Mutating an antibody Fv against a Flavobacteriaceae DDE-type integrase/transposase/recombinase

The target, a DDE-type integrase/transposase/recombinase from Flavobacteriaceae (possibly one domain of it): MTRVKQPLETPKVLNECWSMDFMSDLLTDGRKVRVFNVLDDCNRKAIAIEAGLRYPTRAVMETLENLKQEIGTPKYIRSDNGSEFISKTFVNWCEKNFIEIKYT

The starting Fv, with heavy (HC) and light (LC) chains each numbered sequentially: VH: EVQLVESGGGLIQPGGSLRLSCAASGLTFDDGDMSWVRQAPGKGLEWVSVLQDDGSTNYAGSVKGRFTISRDNSKNTLYLQMNSLRAEDTAVYYCARNELGKLHMVWGQGTTVTVSS VL: DIQMTQSPSSLSASVGDRVTITCRASQSISRALNWYQQKPGKAPKLLIYAANRLQSGVPSRFSGSGSGTDFTLTISSLQPEDFATYYCQQRYDKPPKTFGPGTKVDIK

Here is the predicted structure of the unmutated complex.
Amino acid sequence: MTRVKQPLETPKVLNECWSMDFMSDLLTDGRKVRVFNVLDDCNRKAIAIEAGLRYPTRAVMETLENLKQEIGTPKYIRSDNGSEFISKTFVNWCEKNFIEIKYT
Amino acid sequence: EVQLVESGGGLIQPGGSLRLSCAASGLTFDDGDMSWVRQAPGKGLEWVSVLQDDGSTNYAGSVKGRFTISRDNSKNTLYLQMNSLRAEDTAVYYCARNELGKLHMVWGQGTTVTVSS
Amino acid sequence: DIQMTQSPSSLSASVGDRVTITCRASQSISRALNWYQQKPGKAPKLLIYAANRLQSGVPSRFSGSGSGTDFTLTISSLQPEDFATYYCQQRYDKPPKTFGPGTKVDIK
Repeated sequence: MTRVKQPLETPKVLNECWSMDFMSDLLTDGRKVRVFNVLDDCNRKAIAIEAGLRYPTRAVMETLENLKQEIGTPKYIRSDNGSEFISKTFVNWCEKNFIEIKYT
Repeated sequence: EVQLVESGGGLIQPGGSLRLSCAASGLTFDDGDMSWVRQAPGKGLEWVSVLQDDGSTNYAGSVKGRFTISRDNSKNTLYLQMNSLRAEDTAVYYCARNELGKLHMVWGQGTTVTVSS
Repeated sequence: DIQMTQSPSSLSASVGDRVTITCRASQSISRALNWYQQKPGKAPKLLIYAANRLQSGVPSRFSGSGSGTDFTLTISSLQPEDFATYYCQQRYDKPPKTFGPGTKVDIK
């Protein structure tokens, strides 16, 4: 019995799954800074690192749309445990682009 | 995992009313859409109604004004209130779930409604 | 509302045949198209989503293709357990997420 154990033609393909996350920090004046990170899970390379005092859904969507224009869209986006990542706008954008969200 | 169990089907006379229930587990209603889909004997699948995560509703033209979709979050149960039933409403009724950010549905087993004299 | 049609409405084929079923949308739905298999007395079972993505646990003899308005489900080598009715469903944008009328596959 012969089993062919060959990897799929694209087993380690970039843009398969992205992970996105926020980090929080404080400025010296006490104002909160949010850093939005998008990482490609294949090579674990940051493909976006952006900061803002609030970083609302609108800014998240701009970052994702810019990435779409530059490198395309993944099959999946994994999000850390933040309900702030699960906005109606983000979900609709994912579905329109055939991206499944992996909830953590 | 998401599981859906429909109940409340039965035999009813034309003009009557019936309420279907869909007991859900493994989900929170606000995290997705709930739908009713029906299938008349020997016929194809027909979308009936949706209750979206934000509470908005939509209905097929054939049932609008007669059917009402609703939910009870404390019981994690979806309902379909069916009024002014007609023979053409005879079908198996499926409850279905679309999680936000997923590209497909999870289905229940169905419950049968027969509208006959 | 987006109208879905399927062709053929039914077919008969022998075990081992290549079977092709088509689905057409009344407007572009991009890749927002799912395929289901339904056997008598059972709920529909998802085969393909997003036009060409094979659902986990579905045999690789099933494949999907298409975008826009025209979509195809292919069974590369029909098996006895593939006797069923096959439905497409569009999931483009807003409700309703309408279904095609179905294609019945009989195996001789």

All structures and effects here are computed, and no binding measurement enters into them.

The first mutant, LC S30→Y/R31→L, may well bind far less tightly than the starting design. Both original CDR-L1 residues lie against target F98, and the mutant has no reliable docked position. A bulky ring beside a branched leucine could crowd that phenylalanine, though either might be responsible.

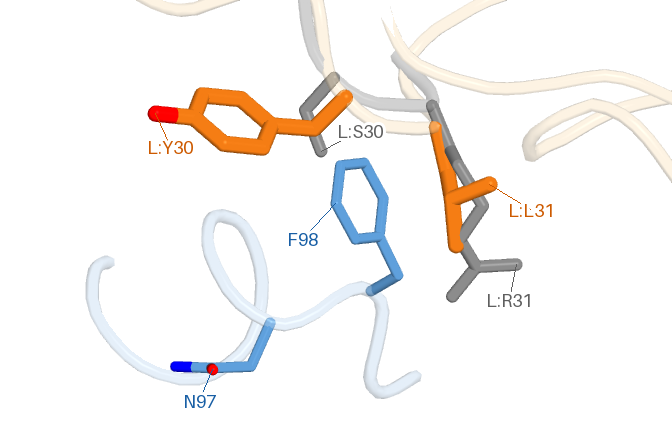
LC S30→Y/R31→L near target N97 and F98, with old side chains gray, new ones orange and target residues blue. Only one of the repeated predictions is pictured each time, with dashes for its possible hydrogen bonds; a bond that most other predictions lack is treated as absent in the text.

HC G101→A/LC S30→N/A32→P is predicted to be a much weaker binder than the running best. HC G101, in CDR-H3, hydrogen-bonds backbone to backbone with target I101, while both LC residues touch target F98. The mutant finds no convincing pose, perhaps because proline distorts CDR-L1.

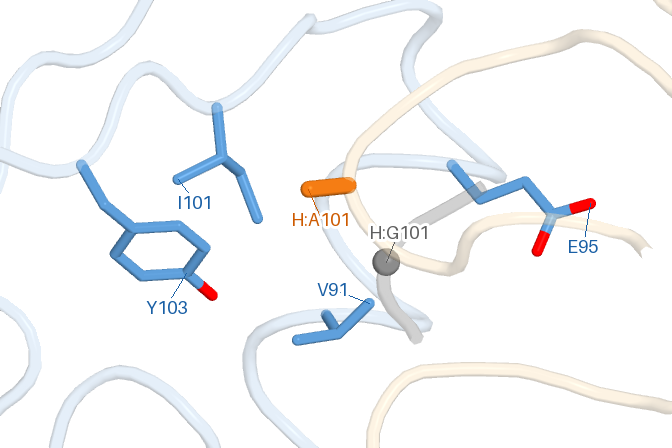
HC G101→A with target V91, E95, I101 and Y103.

Against the running best, HC L100→I/LC R31→Y likely loses badly on binding. HC L100 rests on V91 in a target helix, and LC R31 on target F98. The model cannot place this mutant confidently. Isoleucine preserves the hydrophobic character, making tyrosine the more obvious suspect.

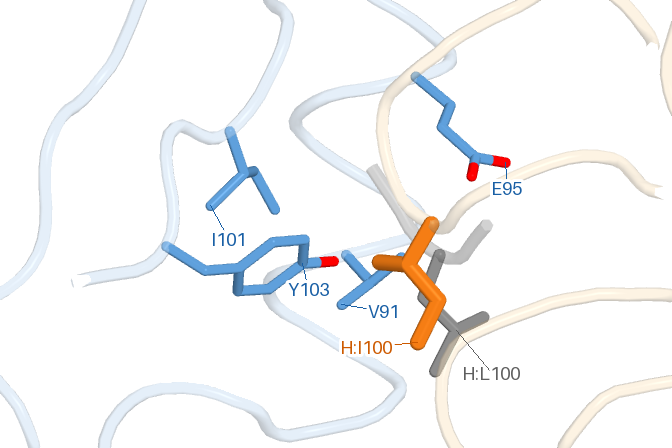
HC L100→I overlaid on the earlier pose, near target V91 and Y103.

HC G101→S/LC R53→K may well bind far less tightly than the running best. LC R53, in CDR-L2, leans on target K75 and hydrogen-bonds to the target's F98 backbone. No clear pose remains. Lysine keeps the charge but lacks arginine's reach and flat hydrogen-bonding group; serine could also disturb the bond to target I101.

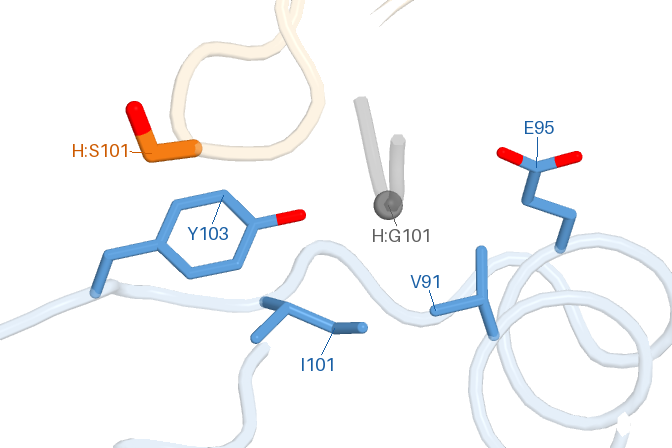
HC G101→S overlaid on the earlier pose, near target I101 and Y103.

The HC D54→T/LC A32→S mutant is a weaker predicted binder than the running best. HC D54 only grazes target K88, while LC A32 meets target F98, and the docking becomes uncertain. Losing a negative charge near lysine could hurt, as could putting a hydroxyl against a nonpolar ring.

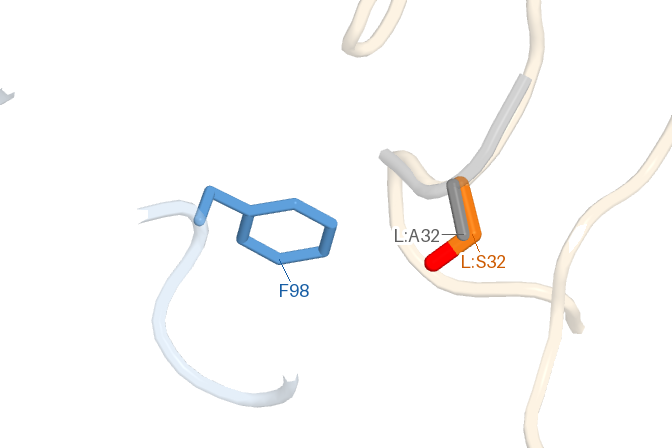
LC A32→S beside target F98.

HC G101→N/K102→D/LC R31→Y likely loses to the running best by a wide margin, and has no dependable pose. HC K102 brushes target E100 and I101, so aspartate could bring like charges together. The other mutations alter residues contacting target I101 and F98, so the cause stays open.

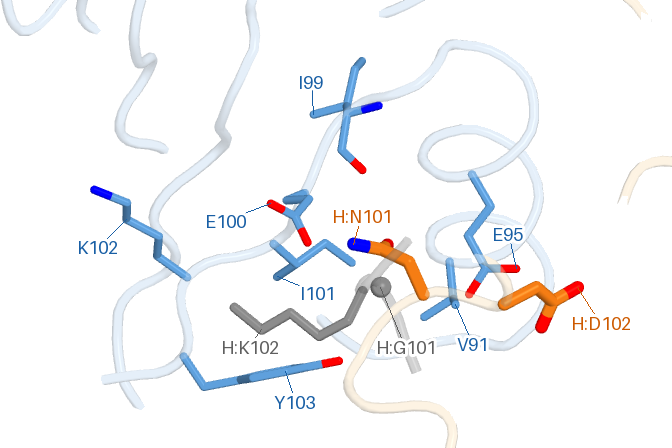
HC G101→N/K102→D overlaid on the earlier pose, near target E100 and I101.

HC D53→Y/L103→W/LC I29→L may well bind much more loosely than the running best. HC D53 forms a salt bridge with target K88, which tyrosine cannot do. HC L103 nestles among target E95, F98 and E100, where tryptophan may be too large. LC I29 has no steady contact, and the mutant's placement is unresolved.

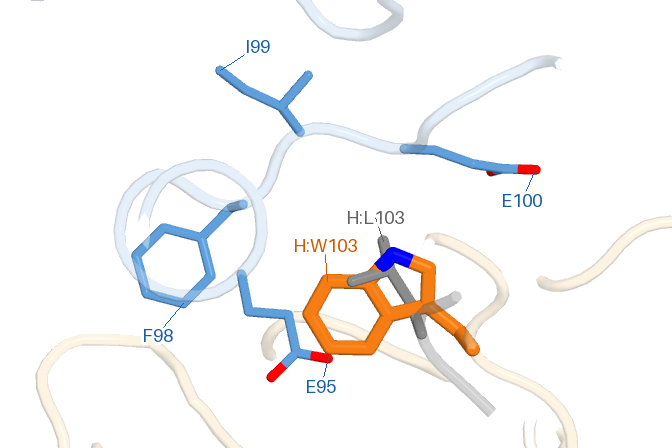
HC L103→W with target E95, F98, I99 and E100.

HC G101→P/L103→F/LC S30→T is a far weaker predicted binder than the running best, again without a credible pose. Proline lacks a backbone NH and restricts the loop, which could break the pairing with target I101. The other two mutations add bulk beside target F98.

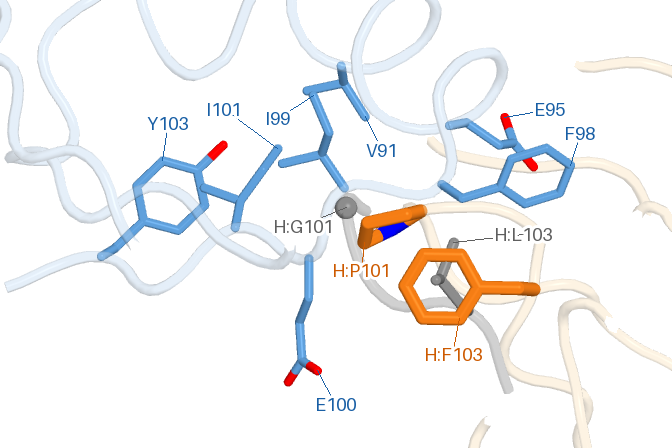
HC G101→P/L103→F near target E95, F98, E100 and I101.

Against the running best, LC S30→E likely wins on binding, and it is carried forward. Glutamate touches target F98 just as serine does, so the contacts don't explain the gain. Attraction to nearby target K96 is conceivable, but no salt bridge appears.

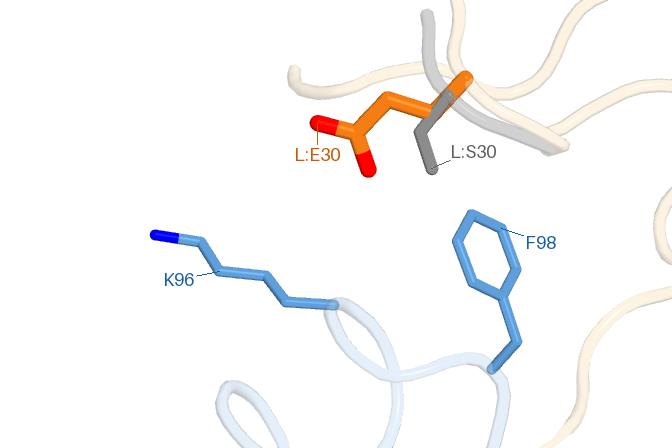
LC S30→E with target K96 and F98.

HC D53→E/LC R53→N may well bind far less tightly than the running best, and it docks inconclusively. Glutamate keeps the charge that pairs with target K88 but places it farther out. Asparagine is probably too short to reach target K75 and F98 as arginine does.

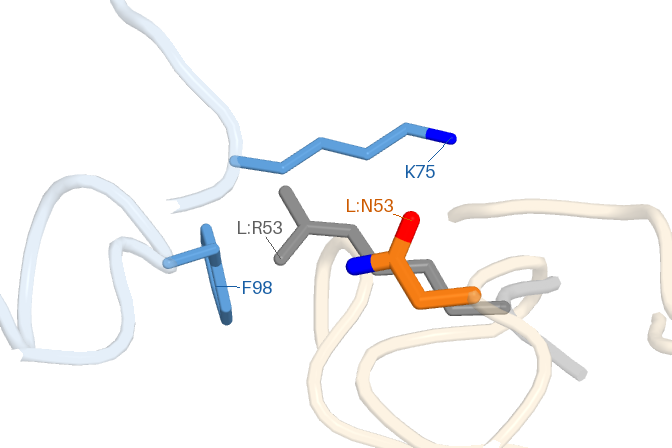
LC R53→N with target K75 and F98.

LC R31→Y/A32→I is expected to be a much weaker binder than the running best. Both positions face target F98, and the mutant has no trustworthy pose. Crowding is plausible, and tyrosine at LC 31 keeps recurring in poor mutants, though never on its own.

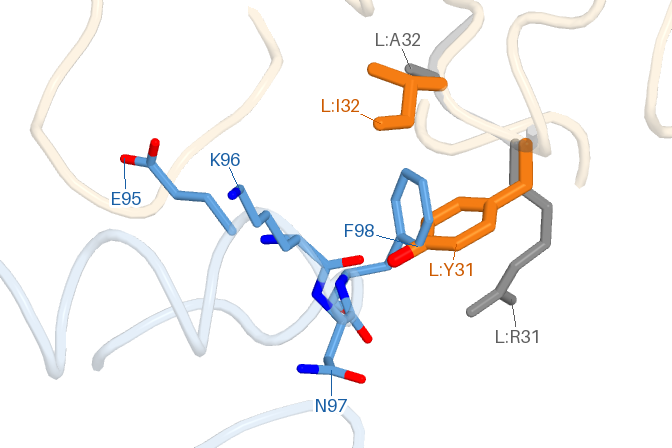
LC R31→Y/A32→I overlaid on the earlier pose, near target N97 and F98.

HC L100→I/LC R31→M/N52→D likely beats the running best on binding, and all three mutations stay. HC I100 still covers target V91 and now packs on target Y103, replacing a backbone hydrogen bond to it. Flexible LC M31 keeps the target F98 contact, while LC D52 has no steady partner.

Elsewhere, HC F29 gains contact with target Y103, HC K102 forms a salt bridge with target E100, and HC L103 reaches target I99 but loses its backbone bond to target E100. Credit can't be divided, but isoleucine is evidently acceptable, which points further toward LC Y31 in the earlier pairing.

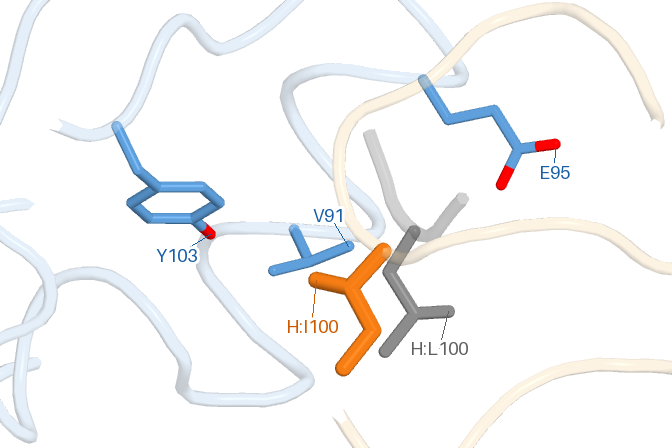
HC L100→I with target V91, E95 and Y103.

HC F29→W/LC R53→K may well bind much less tightly than the running best, with no settled pose. HC F29, in CDR-H1, lies on target I86 and Y103, where a larger ring may not fit. Lysine may also miss the hydrogen bonds LC R53 now makes to the target backbone at K75 and F98.

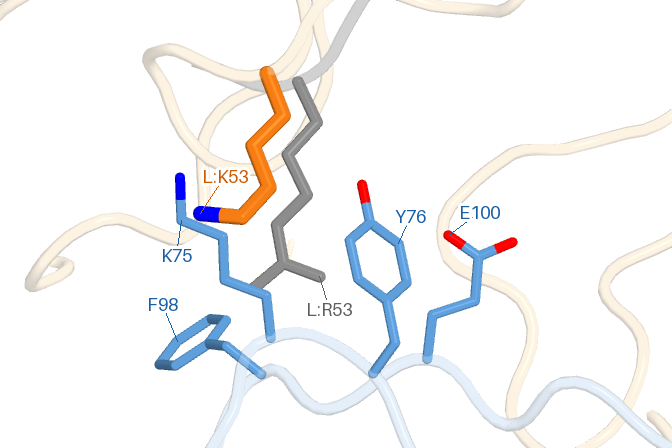
LC R53→K overlaid on the earlier pose, near target K75 and F98.

HC L103→Y/LC I29→D is a far weaker predicted binder than the running best, and cannot be placed reliably. HC L103 fits against target E95, F98, I99 and E100, perhaps too snugly for a ring. LC I29 hardly reaches target F98, but a charge there could unsettle CDR-L1.

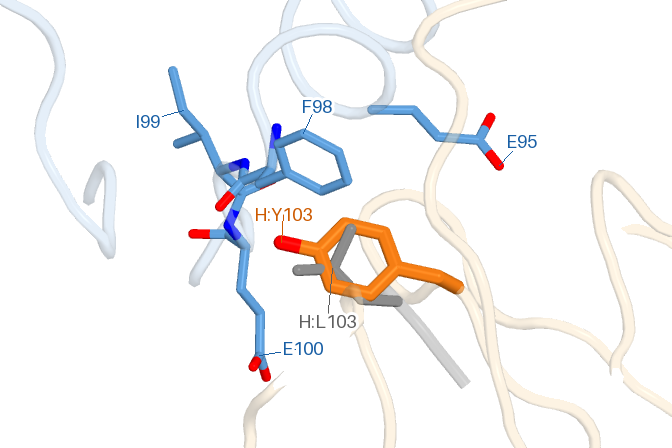
HC L103→Y with target E95, F98, I99 and E100.

Against the running best, HC L103→F/LC Y49→Q/R53→M likely loses heavily. The framework residue LC Y49 both packs on and hydrogen-bonds to target E100, and glutamine removes its ring. Methionine cannot reproduce arginine's hydrogen bonds, and HC 103 is aromatic again. Any of these could explain the lack of a clear pose.

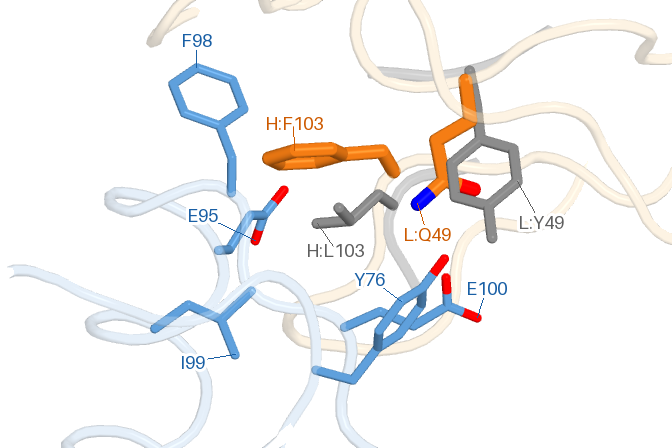
HC L103→F/LC Y49→Q overlaid on the earlier pose, near target F98 and E100.

HC F29→R/G101→D may well bind about as tightly as the running best, which stays unchanged. HC R29 trades packing on target I86 and Y103 for a hydrogen bond to the I86 backbone and contact with target V91. HC D101 keeps the backbone bond to target I101 and packs against it and Y103, so glycine is not essential.

LC R91 gains a salt bridge with target E95, and HC I100 touches E95 but leaves target Y103. HC K102 loses its salt bridge, and the gains and losses seem to cancel.

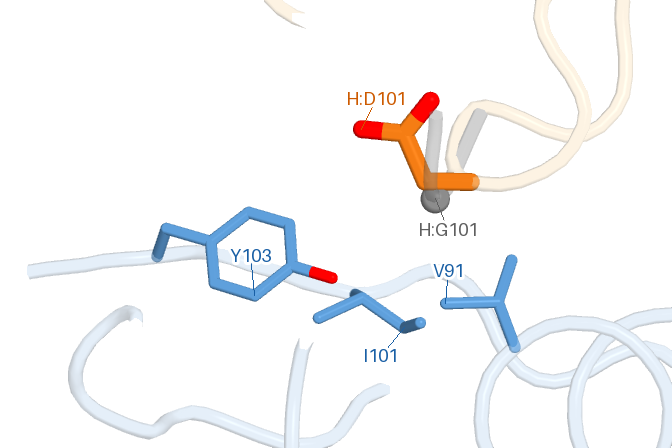
HC G101→D with target V91, I101 and Y103.

HC S56→D/H104→Y is predicted to be a stronger binder than the running best, and replaces it. Neither original residue has a steady target contact, nor does HC D56. HC Y104, however, hydrogen-bonds to target E100. Its longer reach and hydroxyl plausibly explain the gain, although the mutation is not tested separately.

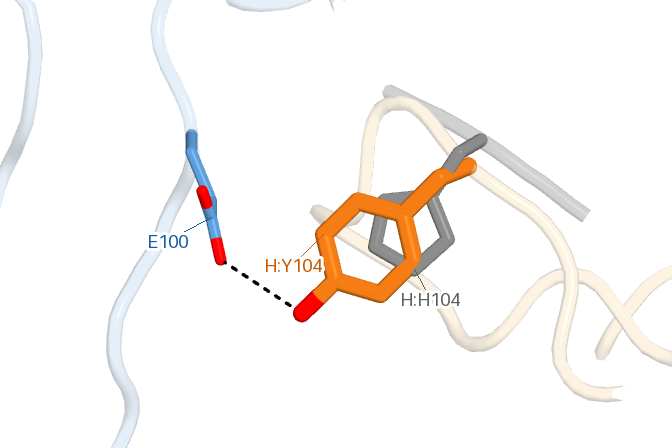
HC H104→Y beside target E100.

HC F29→Y/I100→P/G101→D likely falls far behind the running best on binding. HC Y29 keeps the contact with target Y103 but loses one with target N81. HC P100 scarcely reaches target V91 and leaves Y103, and HC K102 stops packing on target E100. HC D101 makes the same contacts as in its earlier mutant, and the LC R91 bridge to target E95 returns, so lost packing at proline is the likelier problem.

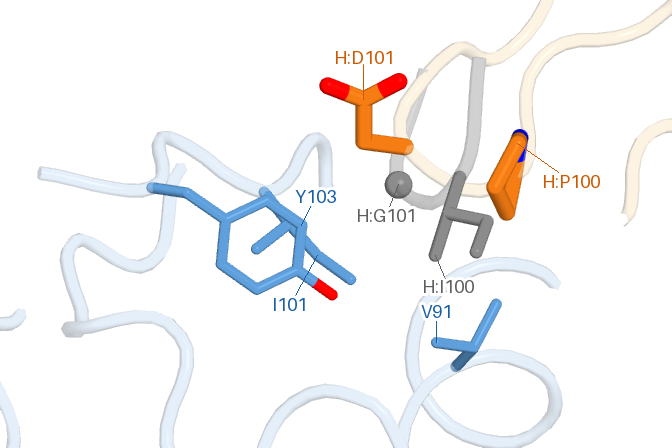
HC I100→P/G101→D with target V91, I101 and Y103.

The overall best carries HC S56→D/L100→I/H104→Y and LC S30→E/R31→M/N52→D. It is predicted to bind far better than the start, with moderate confidence in the interface.

Its sequence: VH: EVQLVESGGGLIQPGGSLRLSCAASGLTFDDGDMSWVRQAPGKGLEWVSVLQDDGDTNYAGSVKGRFTISRDNSKNTLYLQMNSLRAEDTAVYYCARNEIGKLYMVWGQGTTVTVSS VL: DIQMTQSPSSLSASVGDRVTITCRASQSIEMALNWYQQKPGKAPKLLIYAADRLQSGVPSRFSGSGSGTDFTLTISSLQPEDFATYYCQQRYDKPPKTFGPGTKVDIK

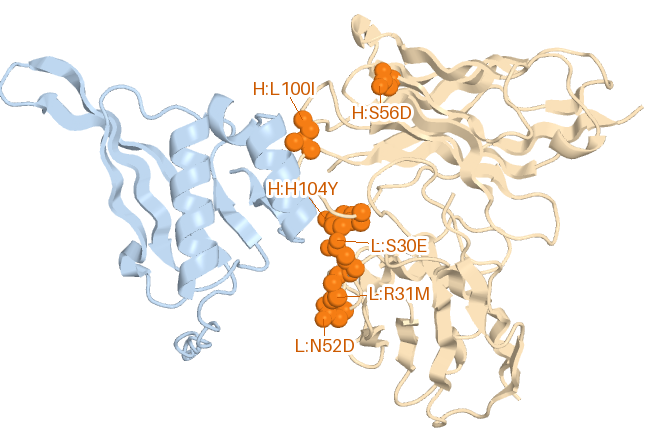
The final complex, with the target pale blue, the binder pale orange and side chains that differ from the start as orange spheres.

The predictions favor surrounding target F98 with glutamate at LC 30, a flexible methionine at LC 31, a small alanine at LC 32 and leucine at HC 103. Target E100 suits hydrogen-bond donors and a positive charge, supplied by LC Y49, HC Y104 and HC K102. Target V91 and Y103 suit hydrophobic cover from HC I100, helped at Y103 by HC F29. HC 101 should keep its backbone bond to target I101, as glycine and aspartate both do. HC D53 pairs with target K88, and LC R53 reaches the target backbone at K75 and F98.

The predictions disfavor aromatics at HC 103 or LC 31, proline in the contacting loops, and replacing HC D53, LC A32 or LC R53. These all come from combined mutations, so none is proven harmful alone.